Researcher: The target is a ricin B lectin domain-containing protein from Malacalcyonacea, possibly just one domain of it: MALQTPPGCFFVQNRFNGHVLQIESETSNVSLRPKSDNASGDQLWYKDGNFIKSKHNNLALTMNPGMAVTGAKLYVACCQWSPYQKWITKQKCRIANHMEQCLVLQTDDSSNVRVKLEHWNDDPKQLWDFVPVGKKTTSEERISLLSTTTEI

The starting binder is a 90-residue minibinder: SLLREELIEKKLKKFYKKLIKLVKKAKSEEELKKVFKENKQEFVEFVNYRGNFDVDLFLKDLDYKYGISEEKKEILRKILEKLIKEIKSQ

Predicted starting complex, target first:
Amino acid sequence: MALQTPPGCFFVQNRFNGHVLQIESETSNVSLRPKSDNASGDQLWYKDGNFIKSKHNNLALTMNPGMAVTGAKLYVACCQWSPYQKWITKQKCRIANHMEQCLVLQTDDSSNVRVKLEHWNDDPKQLWDFVPVGKKTTSEERISLLSTTTEI
Amino acid sequence: SLLREELIEKKLKKFYKKLIKLVKKAKSEEELKKVFKENKQEFVEFVNYRGNFDVDLFLKDLDYKYGISEEKKEILRKILEKLIKEIKSQ
Repeated sequence: MALQTPPGCFFVQNRFNGHVLQIESETSNVSLRPKSDNASGDQLWYKDGNFIKSKHNNLALTMNPGMAVTGAKLYVACCQWSPYQKWITKQKCRIANHMEQCLVLQTDDSSNVRVKLEHWNDDPKQLWDFVPVGKKTTSEERISLLSTTTEI
Repeated sequence: SLLREELIEKKLKKFYKKLIKLVKKAKSEEELKKVFKENKQEFVEFVNYRGNFDVDLFLKDLDYKYGISEEKKEILRKILEKLIKEIKSQ
């Protein structure tokens, strides 16, 4: 399968910093924010074929069409079946553009708030989990176990 | 229901692909204007259902697929932006 996600709604969580993709409703930009159980839907996504759509407004995760290059920014736009809106999962943990498969989602180093497209590399900033609503990641499970066992 | 949403999605996708083909075939500003005049109702339905139509994305898709001229892109941009503005002002 080209885009592999859990059924239903999920968070798109970065393994490096634990932050999740969020839409910025006023600008349609996509940013990274701490994961929240807030019911607003700004951090919730679902799969529709090769499209990753916001639960909040059904807009599709979109690569900036003017720049199919390193550093290209991400926003949400109405789904127009564009190659700039099609995604695949690579190696279970990277999210690549279907048209330019060497470009993958990565957190911006300096801010931990921005997400961009970069050439594939070994950087853990390029590693993502699709986390179903109500489920904890391996990192969150490890931290919770440590809190229960170690801090006693 | 999932089935109703799938039928609507299929209709909108079919229209979008039709629009791409019609715009590709048009050889003049007059022919481009005719495409949108003849397909206005379906375009209005698209914009109303989706809430918007991303003109830049449409033009880049068209250019990627068929390699259209800058003159044709600019004509299309003007037509599309005017039509979207009219739809949203109603």

What does the site look like?

Modeller: It is mostly loop, notably the target's Pro65, Gly66 and the stretch from Cys79 to Gln85, with Thr62, Tyr75, Ala77 and Cys78 on strands. The binder meets it with its first three helices and a loop. All structures and effects on binding here are computed predictions, not laboratory measurements.

Researcher: Take K13Q with Y16K, in helix 1. What do the original residues touch, and how does the mutant fare?

Modeller: Both lie against the target's Trp81, and Tyr16 also packs with and hydrogen-bonds to its Gln80. The pair is predicted to destabilize the complex severely, leaving no reliable pose. Losing an aromatic ring beside the tryptophan could be the cause, but the two swaps can't be separated.

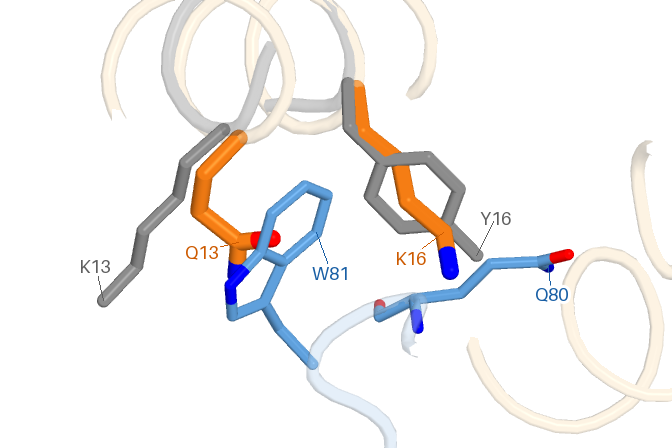
K13Q and Y16K overlaid on the earlier pose near Gln80 and Trp81, with old side chains gray, new ones orange and target residues blue. Only one of the repeated predictions is pictured each time, with dashes for its possible hydrogen bonds; the discussion ignores those that don't recur across predictions.

Researcher: What about K60E in helix 3, where lysine rests on the target's Pro65 and Tyr84?

Modeller: That swap is predicted to stabilize the complex, so it enters the working design. Glutamate keeps both contacts and adds the target's Gly66. No salt bridge appears, so the benefit may come from a better fit against this loop.

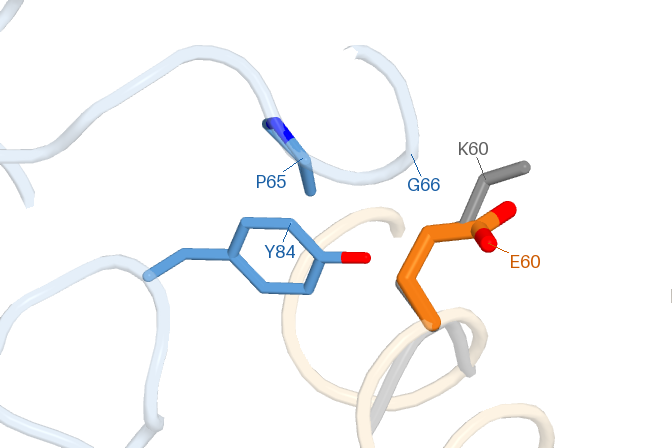
K60E beside the target's Pro65, Gly66 and Tyr84.

Researcher: And E60I, replacing that glutamate on the target's Pro65, Gly66 and Tyr84?

Modeller: A large destabilization is predicted, and Glu60 stays. Isoleucine misses Gly66, and the binder's Leu57 loses contact with Tyr84. A branched, nonpolar side chain may sit less well here and disturb its neighbour.

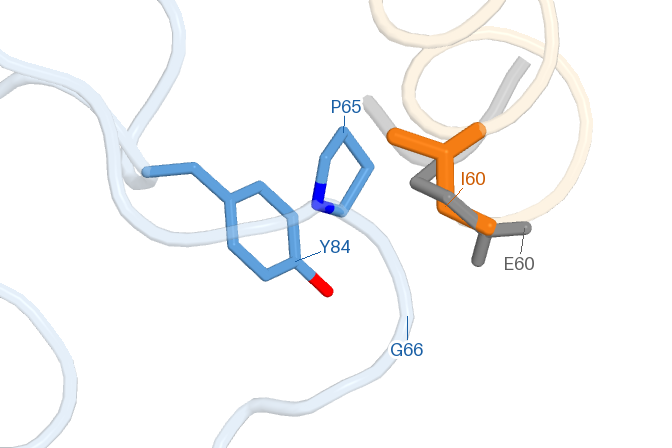
E60I with the target's Pro65, Gly66 and Tyr84.

Researcher: How does L57A do?

Modeller: Leu57, in helix 3, nestles among the target's Thr62, Pro65, Gln80, Tyr84 and Gln85. Alanine is predicted to destabilize the complex greatly, and the binder's placement becomes uncertain. A lone methyl group probably leaves that space unfilled.

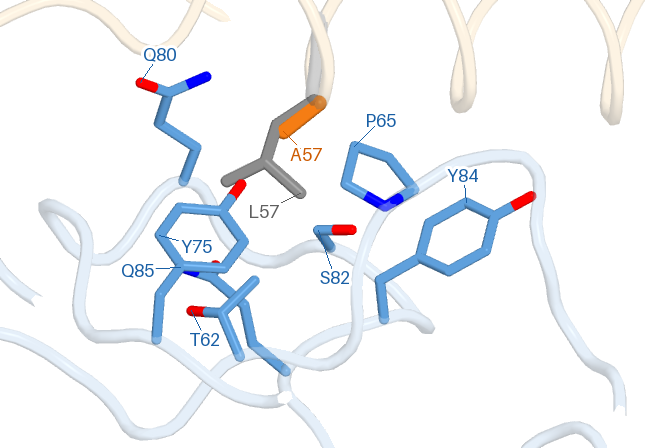
L57A overlaid on the earlier pose, among target residues including Thr62, Pro65, Gln80 and Tyr84.

Researcher: What happens with K13E, Y16V and E70K together?

Modeller: The binder's Lys13 and Tyr16 cover the target's Trp81, with Tyr16 also bonded to Gln80, while Glu70 in helix 4 has no lasting target contact. The prediction is a much less stable complex with no dependable pose. Valine offers neither tyrosine's ring nor its hydroxyl, though the charge reversals could also matter.

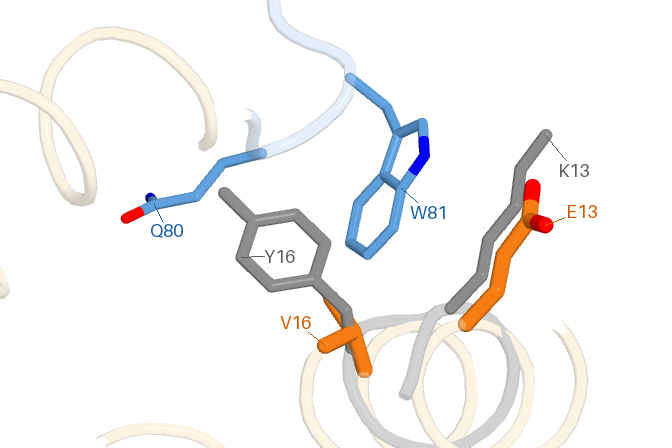
K13E and Y16V overlaid on the earlier pose by the target's Gln80 and Trp81.

Researcher: Consider E60D with D61F. Glu60 lies on the target's Pro65, Gly66 and Tyr84, and Asp61 hydrogen-bonds to its Ser82.

Modeller: This mutant is predicted to destabilize the complex and is set aside. Asp60 reaches only Pro65, and Phe61 trades the Ser82 bond for packing on the target's Pro83. The binder's Asp54 also loses its bond to Tyr75, and its Tyr64 leaves Pro83. Shorter reach and lost hydrogen bonds probably both contribute.

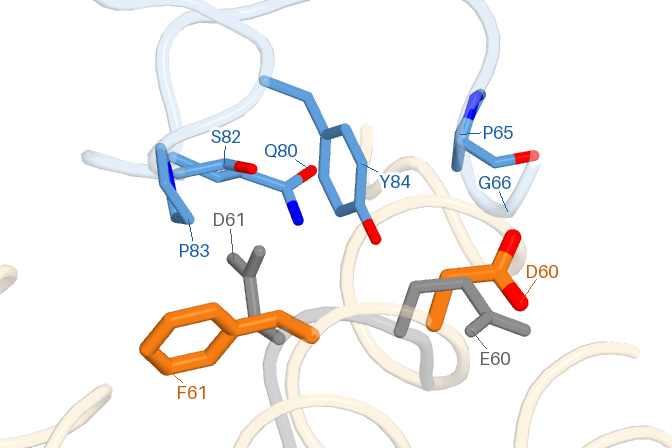
E60D and D61F near the target's Pro65, Gly66, Ser82, Pro83 and Tyr84.

Researcher: What does L57Q do, given leucine's packing between the target's Thr62, Pro65 and their neighbours?

Modeller: It is predicted to destabilize the complex sharply, with no trustworthy binding arrangement. Glutamine is roughly leucine's size, which suggests that a polar amide is a poor substitute for hydrocarbon here.

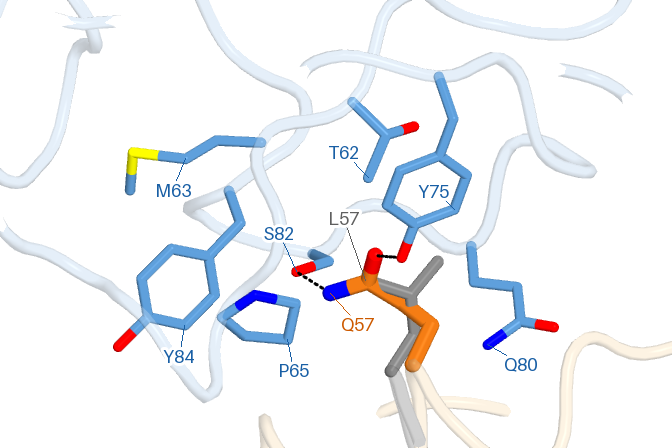
L57Q among target residues including Thr62, Pro65, Gln80 and Tyr84.

Researcher: And K13D with D61E? Lys13 leans on the target's Trp81, and Asp61 bonds to its Ser82.

Modeller: Heavy destabilization is predicted, and the pose is left in doubt. Aspartate lacks lysine's long carbon chain for covering a ring, and glutamate may overshoot the serine. Either could be responsible.

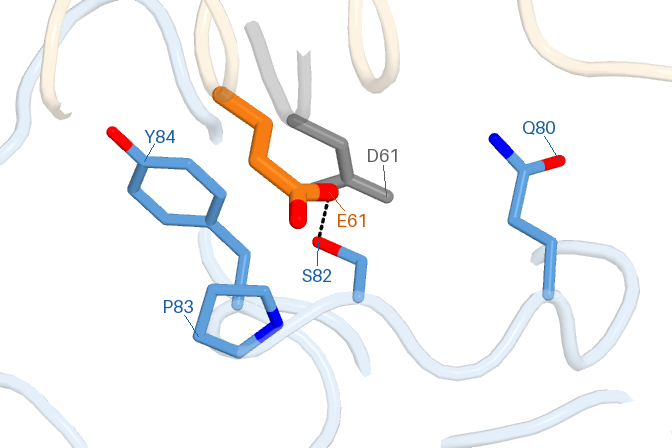
D61E near the target's Gln80, Ser82, Pro83 and Tyr84.

Researcher: How about K13P and D54L?

Modeller: Lys13 sits against the target's Trp81. Asp54, in the binder's loop, hydrogen-bonds to the target's Tyr75, touches Ala77 and makes a backbone hydrogen bond with Gln80. The swaps are predicted to destabilize the complex greatly, and no clear pose emerges. Proline could disrupt helix 1, and leucine's side chain cannot hydrogen-bond to Tyr75.

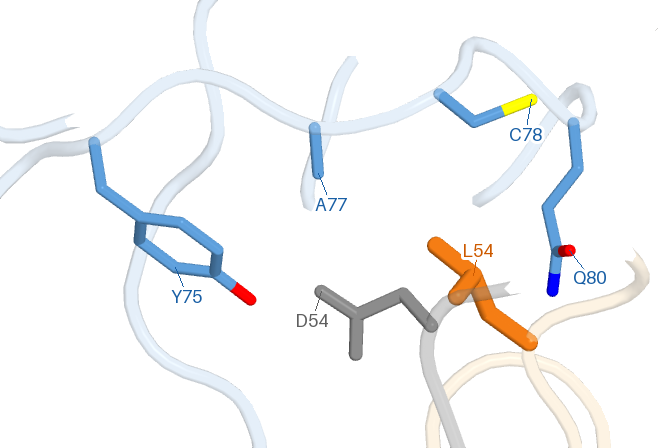
D54L beside the target's Tyr75, Ala77, Cys78 and Gln80.

Researcher: What of D54P with L57M? That replaces the aspartate bonded to the target's Tyr75 and Gln80, and the leucine on its Thr62 and Pro65.

Modeller: The complex is predicted to be strongly destabilized, with the binder's position unresolved. Proline has no carboxylate or backbone NH, which may undo the loop's bonding. Methionine's own effect is unknown.

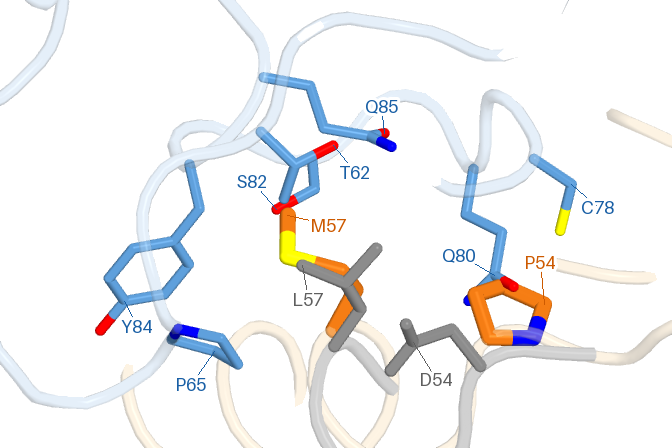
D54P and L57M overlaid on the earlier pose near the target's Thr62, Pro65, Cys78 and Gln80.

Researcher: And F46L with L57H?

Modeller: Phe46, in helix 2, packs against the target's Trp81, while Leu57 occupies the space by Thr62 and Pro65. Together the swaps are predicted to destabilize the complex severely, and there is no credible pose to inspect. Plausibly Trp81 misses its aromatic partner, histidine is too polar for its spot, or both.

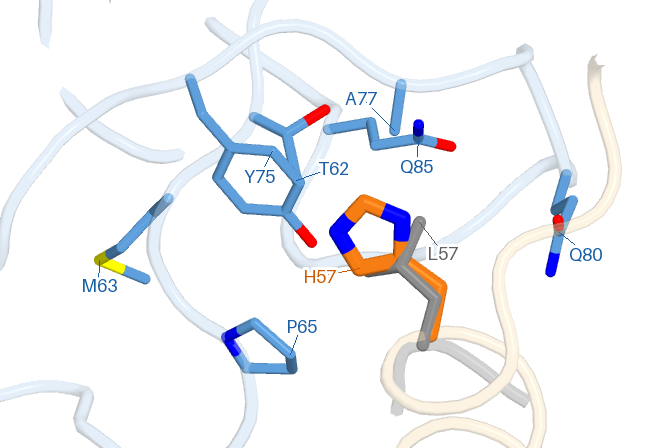
L57H overlaid on the earlier pose among the target's Thr62, Pro65, Tyr75 and Gln80.

Researcher: What do R50K and D56N do?

Modeller: Arg50, in helix 2, contacts the target's Cys78 and Trp81 and hydrogen-bonds to the Cys79 backbone. Asp56, in helix 3, just grazes the target's Pro65. This pair is predicted to stabilize the complex, and both join the working design. Lys50 and Asn56 make the same contacts as their predecessors, so the contacts don't explain the gain, and neither swap can be credited alone.

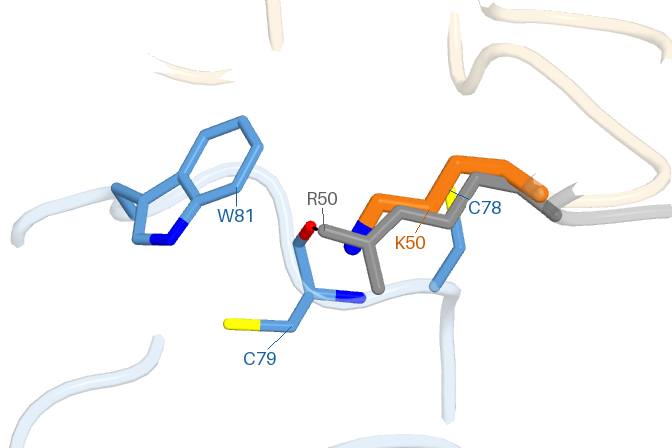
R50K with the target's Cys78, Cys79 and Trp81.

Researcher: Now K50G, N56D and E60F. Lys50 holds the target's Cys78, Cys79 and Trp81, Asn56 brushes its Pro65, and Glu60 covers Pro65, Gly66 and Tyr84.

Modeller: The predicted destabilization is large, so none is kept. Gly50 loses the Cys79 bond and Trp81 packing, only skimming the target's Leu59 and Cys78. Asp56 still brushes Pro65, and Phe60 keeps Pro65 and Gly66 but loses Tyr84. The binder's Phe53 gains contact with Gln80, while its Glu9 comes near the target's like-charged Asp48. Removing the lysine side chain is one likely cost among several.

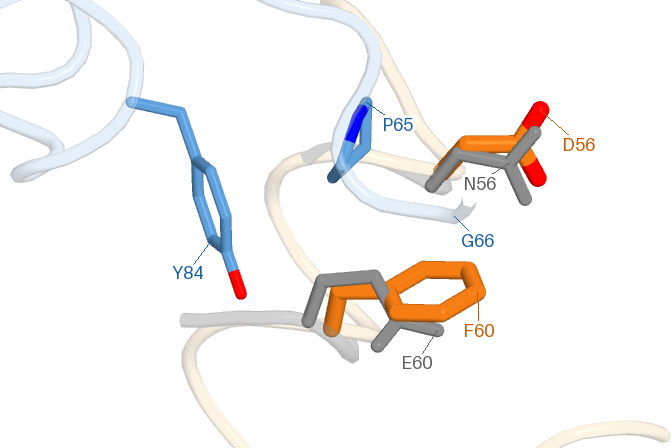
E60F and N56D near the target's Pro65, Gly66 and Tyr84.

Researcher: How do L57I, L62A and E81N fare?

Modeller: Leu57 at this point touches the target's Thr62, Pro65, Gln80, Ser82, Tyr84 and Gln85. The binder's Leu62 in helix 3 and Glu81 in helix 4 have no persistent target contact. The mutant is predicted to stabilize the complex and becomes the working design. Ile57 keeps Thr62, Pro65, Gln80 and Gln85 but gives up Ser82 and Tyr84, and Lys50 leaves Cys78. Ala62 and Asn81 stay off the interface. Isoleucine presumably preserves the nonpolar fit, but the contacts don't reveal where the gain comes from.

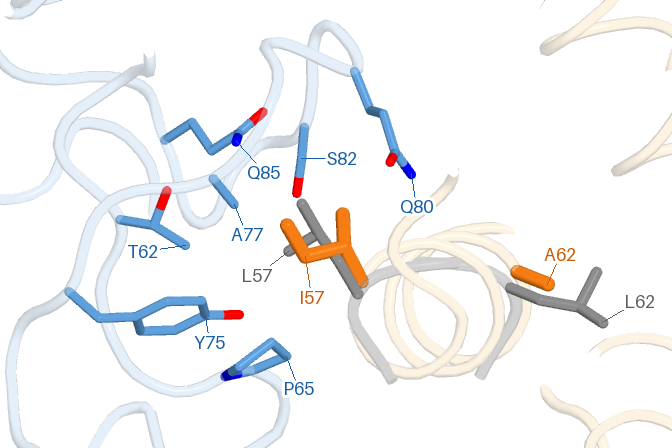
L57I and L62A, with target residues including Thr62, Pro65, Gln80 and Gln85.

Researcher: What about E60K, putting lysine back where glutamate meets the target's Pro65, Gly66 and Tyr84?

Modeller: Here it is predicted to destabilize the complex greatly, so glutamate remains. Lysine loses Gly66, and the binder's Ile57 comes off Pro65, although Lys50 regains Cys78. Of the residues tried at position 60, only glutamate spans Pro65, Gly66 and Tyr84 together, which may be its advantage.

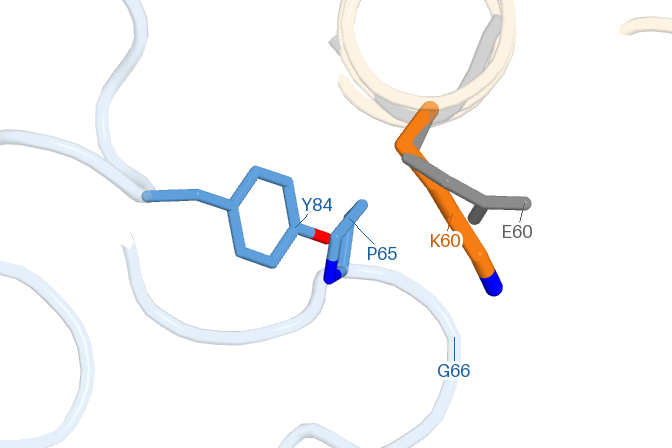
E60K against the target's Pro65, Gly66 and Tyr84.

Researcher: And F58H with D61L, in helix 3? Phe58 only skims the target's Gln80, and Asp61 bonds to its Ser82.

Modeller: Those swaps are predicted to destabilize the complex severely, leaving the pose uncertain. Leucine's side chain can't accept the serine's hydrogen bond, and histidine might upset the binder's own packing.

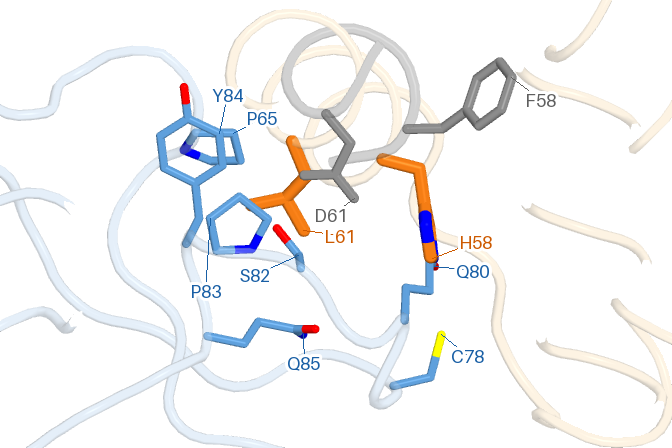
F58H and D61L overlaid on the earlier pose near the target's Gln80, Ser82, Pro83 and Tyr84.

Researcher: Which design comes out best overall?

Modeller: The one carrying R50K, D56N, L57I, K60E, L62A and E81N. It is predicted to form a far more stable complex than the start, with a confidently modelled interface: SLLREELIEKKLKKFYKKLIKLVKKAKSEEELKKVFKENKQEFVEFVNYKGNFDVNIFLEDADYKYGISEEKKEILRKILNKLIKEIKSQ

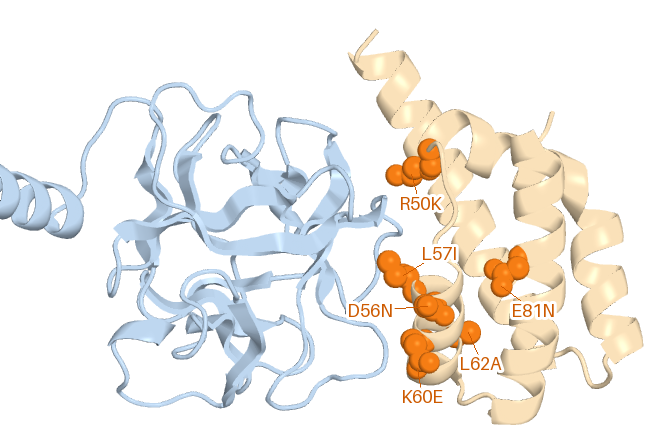
The final complex, with the target pale blue, the binder pale orange and side chains that differ from the start as orange spheres.

Researcher: So what does this target want from a binder?

Modeller: The predictions favor surrounding the target's Trp81 with the aromatic rings of the binder's Tyr16 and Phe46 and the long chains of Lys13 and Lys50. They favor keeping the hydrogen bonds from the binder's Tyr16 to Gln80, Lys50 to the Cys79 backbone, Asp54 to Tyr75 and Gln80, and Asp61 to Ser82. Those positions were changed only in combination, so their individual importance is inferred. The binder's Tyr64 covers the target's Pro83 and Met99, but was never swapped.

The clearest preferences are in helix 3: a branched nonpolar residue, leucine or isoleucine, at position 57 against the target's Thr62 and Pro65, and glutamate at 60 along its Pro65, Gly66 and Tyr84. The predictions argue against a tiny or polar side chain at 57, lysine or isoleucine at 60, and combinations that uncover Trp81 or replace the aspartates at 54 and 61.